# Side-chain choices in a minibinder against a Paenibacillaceae epimerase-dehydratase

Target sequence: MNITIFGASGAIGQLVTQLALDHGDFVTAYVRNLKKISLKHPNLSLVQGELSNTTTIEKAIAESDVVISTKNFLRNMV

Starting binder: FNLNPAAPPAGASPEKLRRFRELEESIVREVPRRFGGVSEEEVRRYVEMSFEAMGMSRAERRRMVLRMLQQ

A model of the two together, with the target as the first chain:
């Protein structure tokens, strides 16, 4: 499957990204700051952008079967 | 606006649906194991996963994703 993940630079987002890659899927990680994500995998593509960049978001999701958002996850837990 | 997370997406291939459900369950199982104090119910609520039906237009998918990101 082709998967686009938002919030992938967060601790939970990186785990979700790794789980998808281990599942045999192709992942596009949409991240604001490339320096916050250290994960490397041949099936992983990184796209740098803001959540306000709707054109870049459209390109990132164009071929995706699944979209996963982990943004605000830890904020809502406490 | 009938969101039904228990129902399979219309038009999805059986194989893609099976892989989607497998990935979702893996995330729901593994996140609480790695981040103590998080339940499977909480993971489902806050890890928003969508499986777009193959028949959705690009405009429909874009609108749904942007709405999902604004929560």
């Amino acid at each position: 499957m082709n998967i686009t993940i938002f919030g992938a630079s967060g601790a939970i987002g990186q785990l979700v990204t790794q789980l998808a890659l281990d599942h045999g899927d192709f992942v596009t990680a949409y991240v604001r700051n490339l320096k916050k994500i250290s994960l490397k995998h041949p099936n992983l593509s990184l796209v740098q952008g803001e959540l306000s960049n709707t054109t870049t978001i459209e390109k990132a999701i164009a071929e995706s079967d699944v979209v996963i958002s982990t943004k605000n996850f830890l904020r809502n837990m406490v | 606006f009938n969101l039904n997370p228990a129902a399979p997406p219309a038009g999805a291939s059986p194989e893609k649906l099976r892989r989607f459900r497998e990935l979702e369950e893996s995330i729901v199982r593994e996140v609480p194991r790695r981040f103590g104090g998080v339940s499977e119910e909480e993971v489902r609520r806050y890890v928003e996963m969508s499986f777009e039906a193959m028949g959705m237009s690009r405009a429909e998918r874009r609108r749904m994703v942007l709405r999902m990101l604004q929560q």

The target came from an NAD-dependent epimerase-dehydratase family protein. Helix 1 of the 71-residue binder lay along target I12, L15, L19 and H23, a binder strand paired with the target strand around V67, and helix 4 covered target F6, I57 and I61. Acidic target residues D25, E58 and D65 bordered this largely hydrophobic site.

Every structure and binding effect here was computed, not measured. Residues are the binder's unless marked as the target's, and each mutant was built on the best design so far, the incumbent.

## Helix 1 and the N-terminal strand

The first mutant combined N4→R, E22→S and F35→L. N4 had no stable contact, E22 hydrogen-bonded to target H23, and F35 lay against target A11, I12 and L15. The mutant showed parity in predicted affinity with the starting design, which stayed the incumbent. S22 kept the hydrogen bond, R4 found no partner, and L35 reached only target I12, so the ring's wider coverage seemed dispensable in this setting.

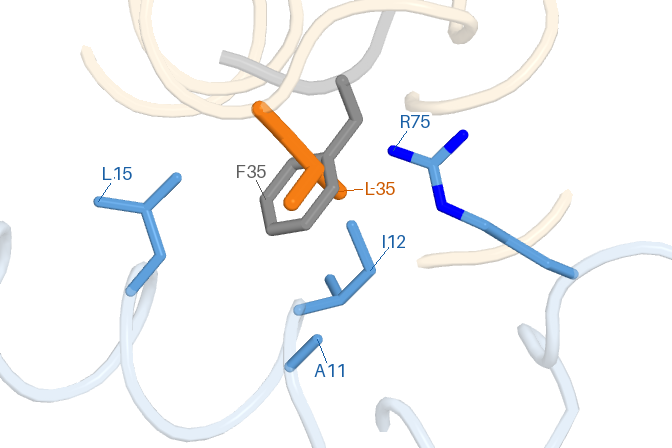
F35→L beside target A11, I12 and L15, with the old side chain gray, the new one orange and target residues blue. Throughout, dashed lines are the polar contacts of just the one model drawn; the text goes by what most predictions agree on, which may be fewer bonds.

Next came P5→I and A6→I, at two strand positions without lasting target contact. The pair enhanced predicted affinity and was carried forward. The pose shifted: I5 met target I68, I6 lay against target V67, and backbone hydrogen bonds joined I6 to target V67 and N4 to target S69. Isoleucine favors extended strands whereas proline interrupts them, so better strand pairing was the likely gain, though neither substitution was tested alone.

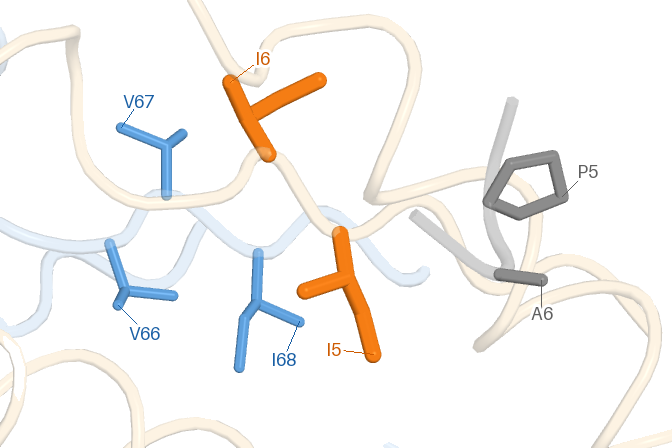
P5→I and A6→I with target V66, V67 and I68, the old binder overlaid on the new pose.

## Helix 4 and the loop beside target D65

I27→V and L69→Q changed a residue that grazed target V16 and L19 and one that rested on target F6. This variant was predicted to bind less avidly than the incumbent. V27 contacted target V16, but Q69 left target F6 and only brushed target L51. A polar amide probably suited that hydrophobic patch poorly.

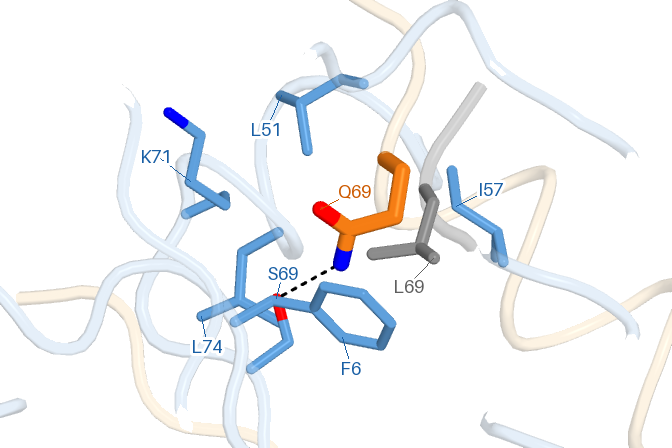
L69→Q near target F6, L51 and I57.

P8→Y was paired with Q70→R. P8 had sat against target D65 and V66, while Q70 had no regular partner. After these substitutions, the binder showed a loss in computed affinity. Y8 reached target I61 and made a backbone hydrogen bond with target D65, and R70 bonded to target T54. However, I6 and V65 both lost their packing against target V67, which may have outweighed the additions.

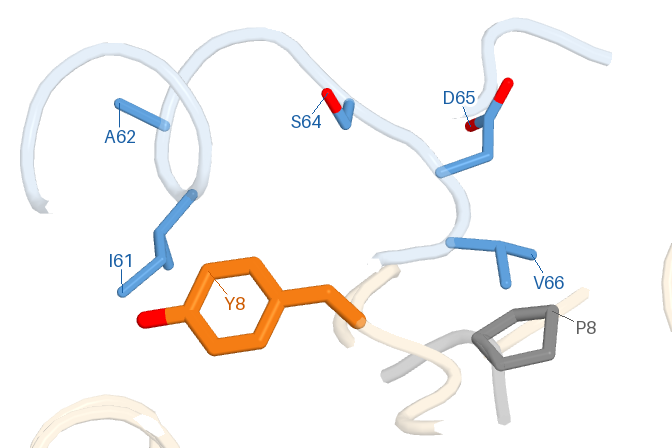
P8→Y among target I61, D65 and V66.

P8→R came with R62→L, which replaced an arginine salt-bridged to target E58. The substitutions reduced modelled affinity. R8 hardly reached target D65, and L62 still touched target E58 but could not pair with its charge. Either the lost proline packing or the lost positive charge could have been responsible.

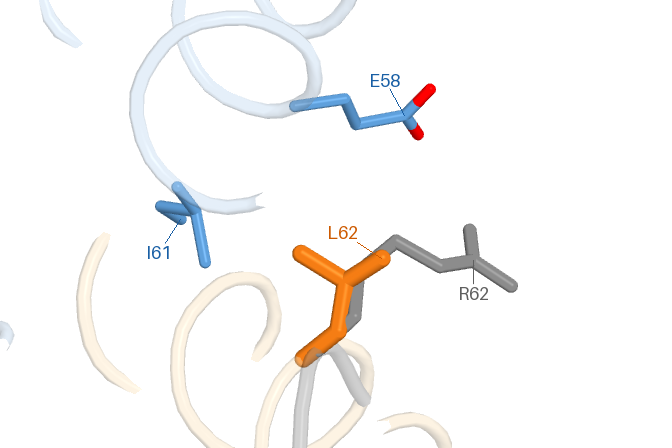
R62→L beside target E58 and I61.

## Helix 1 around target H23

P8→H was combined with L23→N, at a leucine that contacted target A20 and H23. The variant was expected to bind less avidly than the incumbent. H8 bonded to the backbone of target D65 but left target V66, while N23 gave up target A20 and hydrogen-bonded to target H23 and D25. Polar groups must shed water to make such bonds, so these may not have repaid the lost nonpolar contact.

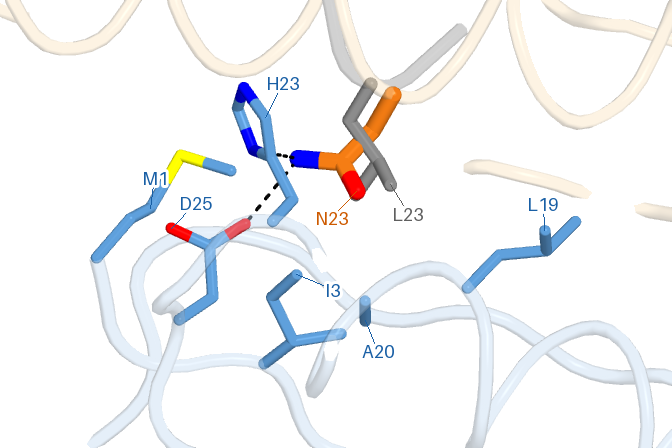
L23→N with target A20, H23 and D25.

F20→Y and L23→W enlarged both that leucine and the phenylalanine lying on target M1 and V66. The binder then showed a large loss in predicted affinity. Y20 kept the same partners, and W23 added target M1, V16 and I68, but E22 lost target H23 and R19 lost target M1. The bulky indole plausibly crowded its neighbors out of position.

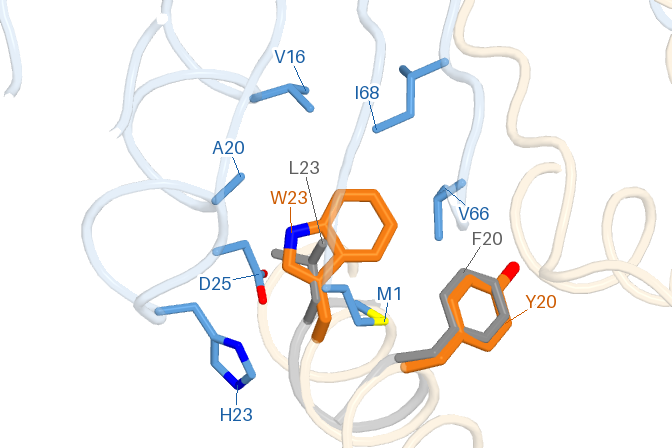
F20→Y and L23→W against target M1, A20, H23, V66 and I68.

I6→E, K16→I and L69→D were tried together. I6 had paired with target V67, K16 had touched target M1 and salt-bridged target D65, and L69 had covered target F6. The substitutions sharply reduced computed affinity. In a shifted pose, E6 kept its strand contacts, I16 lost the salt bridge, and D69 moved to target L51. Placing carboxylates by hydrophobic surface and removing a charge pair could each have been costly.

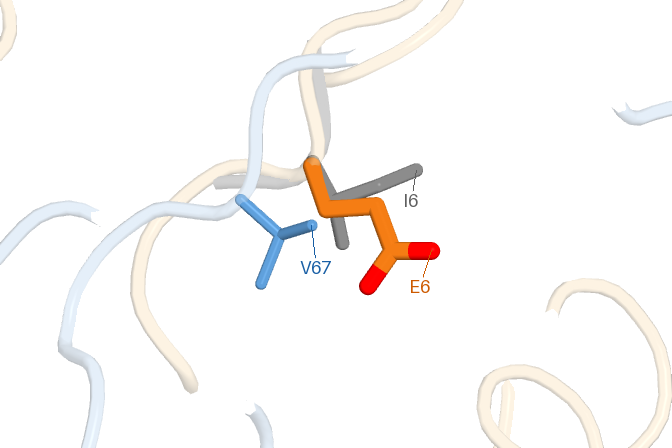
I6→E next to target V67.

Another mutant carried R19→F, L23→M and L66→A. R19 had touched target M1 and H23, bonded to the latter's backbone and salt-bridged target D25. L23 had contacted target A20 and H23, and L66 target E58 and I61. The variant was predicted to bind far less avidly than the incumbent. No reliable bound arrangement emerged, so contacts could not explain the result.

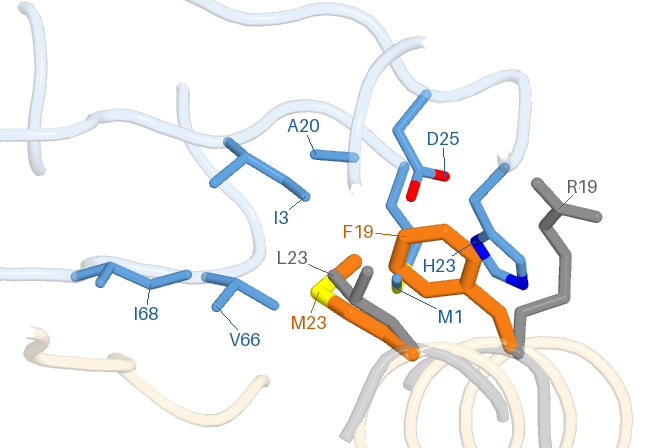
R19→F and L23→M near target M1, A20, H23 and D25, the variant overlaid on the earlier design's pose.

P8→K and R19→N replaced that same arginine and the proline on target D65 and V66. After the change, modelled affinity fell below the incumbent's. K8 only skimmed the proline's partners, and N19 kept just a faint contact with target M1. Asparagine probably lacked the reach and charge to hold target H23 and D25, although the proline substitution may also have contributed.

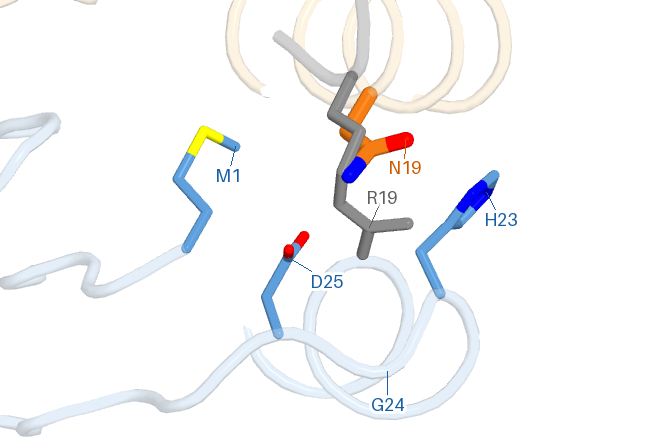
R19→N beside target M1, H23 and D25.

## The target strand and the face under helix 4

I5→V shortened the side chain on target I68, while R62→K altered the partner of target E58. The substitutions were about neutral for predicted affinity and were not kept. V5 still met target I68, and K62 lay against target E58 and I61 without a salt bridge. That particular bridge therefore appeared nonessential, at least with a positive residue still present.

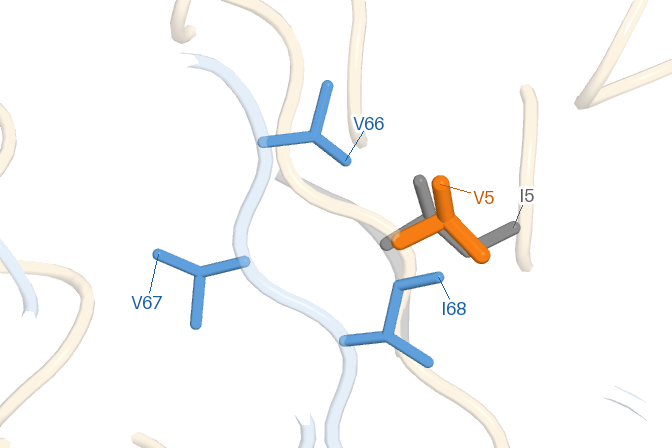
I5→V with target V66, V67 and I68.

R61→L and L69→V changed a hydrogen-bond donor to the backbone of target D65 and the leucine on target F6. The variant was expected to bind less avidly than the incumbent. L61 made no persistent contact, and V69 settled on target L51 and I57 instead. Leucine's side chain cannot donate that bond, and valine may have been too short to reach target F6.

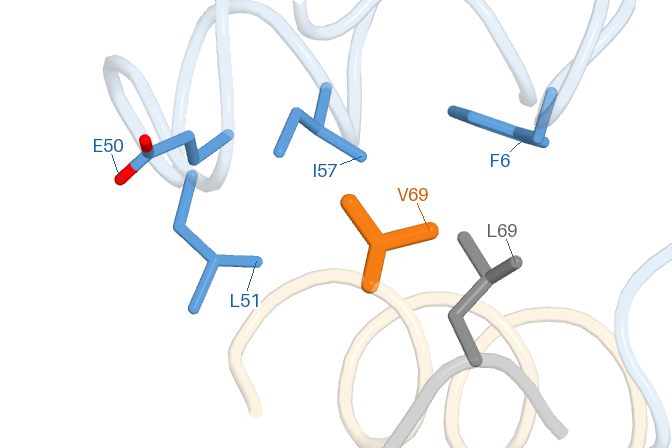
L69→V near target F6, L51 and I57, the old binder overlaid on the new pose.

## Along the target helix from I12 to H23

V31→I and V65→I each added one carbon, to valines that touched target L15 and target I61 and V67, respectively. The binder showed a gain in predicted affinity and became the incumbent. I31 now met target I12, I65 kept the same partners, and I27 closed onto target V16. Slightly fuller hydrophobic packing was the likely reason, at one site or both.

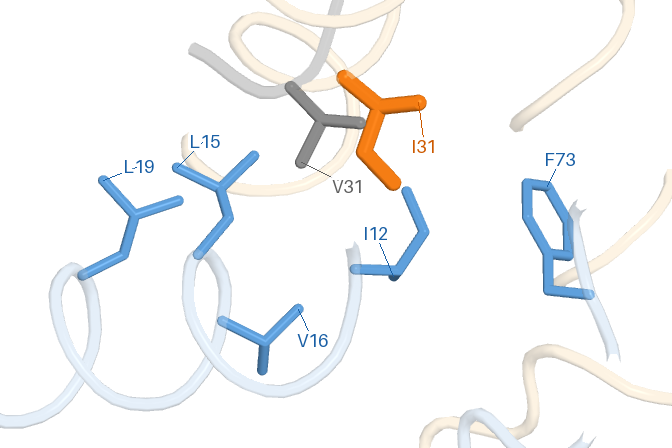
V31→I among target I12, L15 and V16.

F1→Y, L3→V and Y46→W followed. F1 had no stable contact in the incumbent, while L3 and Y46 both touched target F73. The substitutions greatly enhanced computed affinity, and all were carried forward. Y1 and W46 converged on target I12, and V3 met target T70. Elsewhere, R34 gained target L19 and a salt bridge to target D22, and R61 bonded to target S64. Aromatic cover over target I12 may have seated the whole binder better, but no single substitution could be credited.

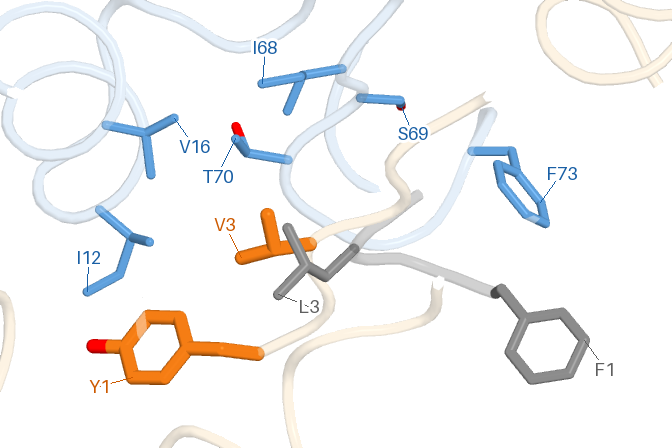
F1→Y and L3→V with target I12, T70 and F73.

N4→M was then combined with F35→L. N4 had paired with the backbone of target S69, and F35 had covered target I12 and L15. The variant was predicted to bind far less avidly than the incumbent. Both positions kept those contacts and L35 added target A11, but the new R34 and R61 interactions disappeared. Since F35→L had earlier been part of a neutral mutant, either methionine was the problem or the ring mattered more in the rearranged interface.

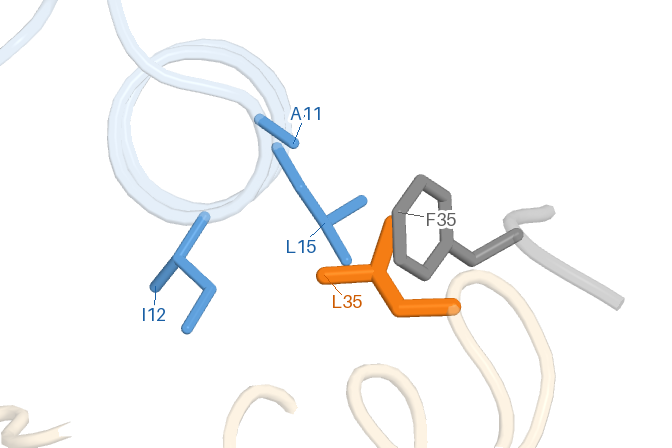
F35→L beside target A11, I12 and L15.

R19→L, S26→H and Q71→M came together. R19 had engaged target M1, H23 and D25, S26 had grazed target L19, and Q71 had no lasting partner. The substitutions strongly reduced modelled affinity. L19 of the binder retained only target M1, H26 contacted target L19 and H23, and M71 stayed free. Losing the arginine's salt bridge and hydrogen bond was a plausible cause, consistent with its other replacements.

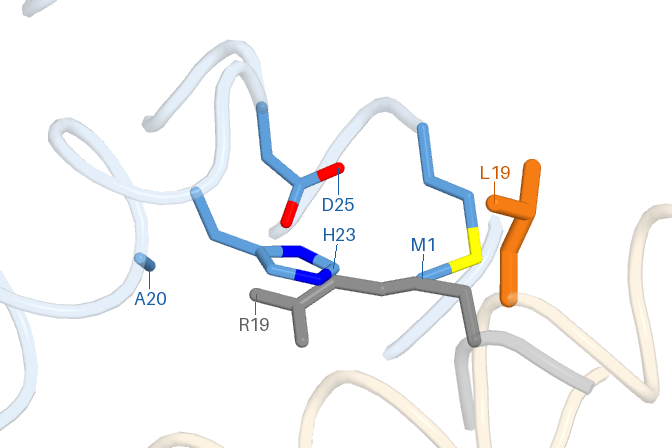
R19→L near target M1, H23 and D25.

S26→K and R34→N changed that serine and the arginine that lay across target L15 and L19 and paired with target D22. The binder showed a large loss in predicted affinity. K26 touched target H23, N34 kept only target L15, and W46 came off target I12. The missing salt bridge offered one explanation, though a larger residue at position 26 had also featured in the preceding mutant.

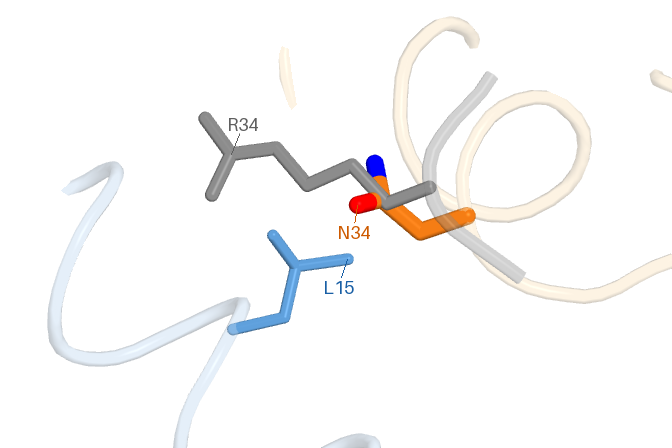
R34→N beside target L15, the old binder overlaid on the new pose.

## What this target wants from a binder

The best design carried F1→Y, L3→V, P5→I, A6→I, V31→I, Y46→W and V65→I. Its interface was modelled with confidence, and it was predicted to bind far better than the start.

Final binder: YNVNIIAPPAGASPEKLRRFRELEESIVREIPRRFGGVSEEEVRRWVEMSFEAMGMSRAERRRMILRMLQQ

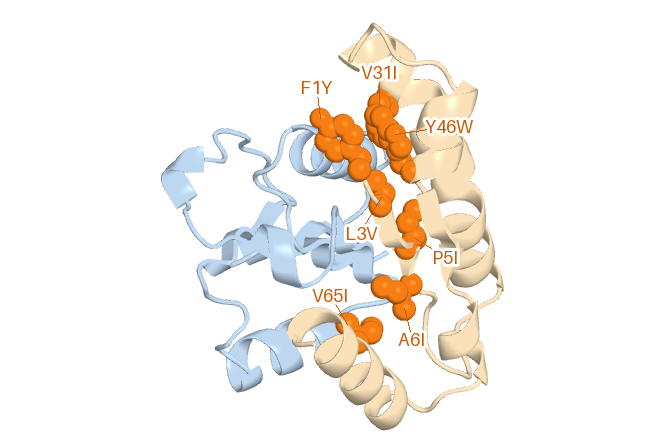
The final complex, with the target pale blue, the binder pale orange and side chains that differ from the start as orange spheres.

The predictions favored an N-terminal strand paired with target V67 and S69, with β-branched hydrophobic residues at binder positions 3, 5 and 6. They also favored aromatic Y1, F35 and W46 around target I12, isoleucines at 31 and 65, and L69 on target F6. At the rim, they favored long basic side chains: K16 for target D65, R19 for target D25, R34 for target D22, and R61 for hydrogen bonds to target S64 and D65.

They disfavored mutants that replaced P8 or L23, put a polar or shorter residue at 69, enlarged S26, or removed those basic residues, as well as N4→M with F35→L. Because substitutions always came in groups, these positional preferences remained inferences. Several mutants gained contacts yet lost predicted affinity, so the trade to avoid was adding a contact at the expense of established packing or those rim interactions.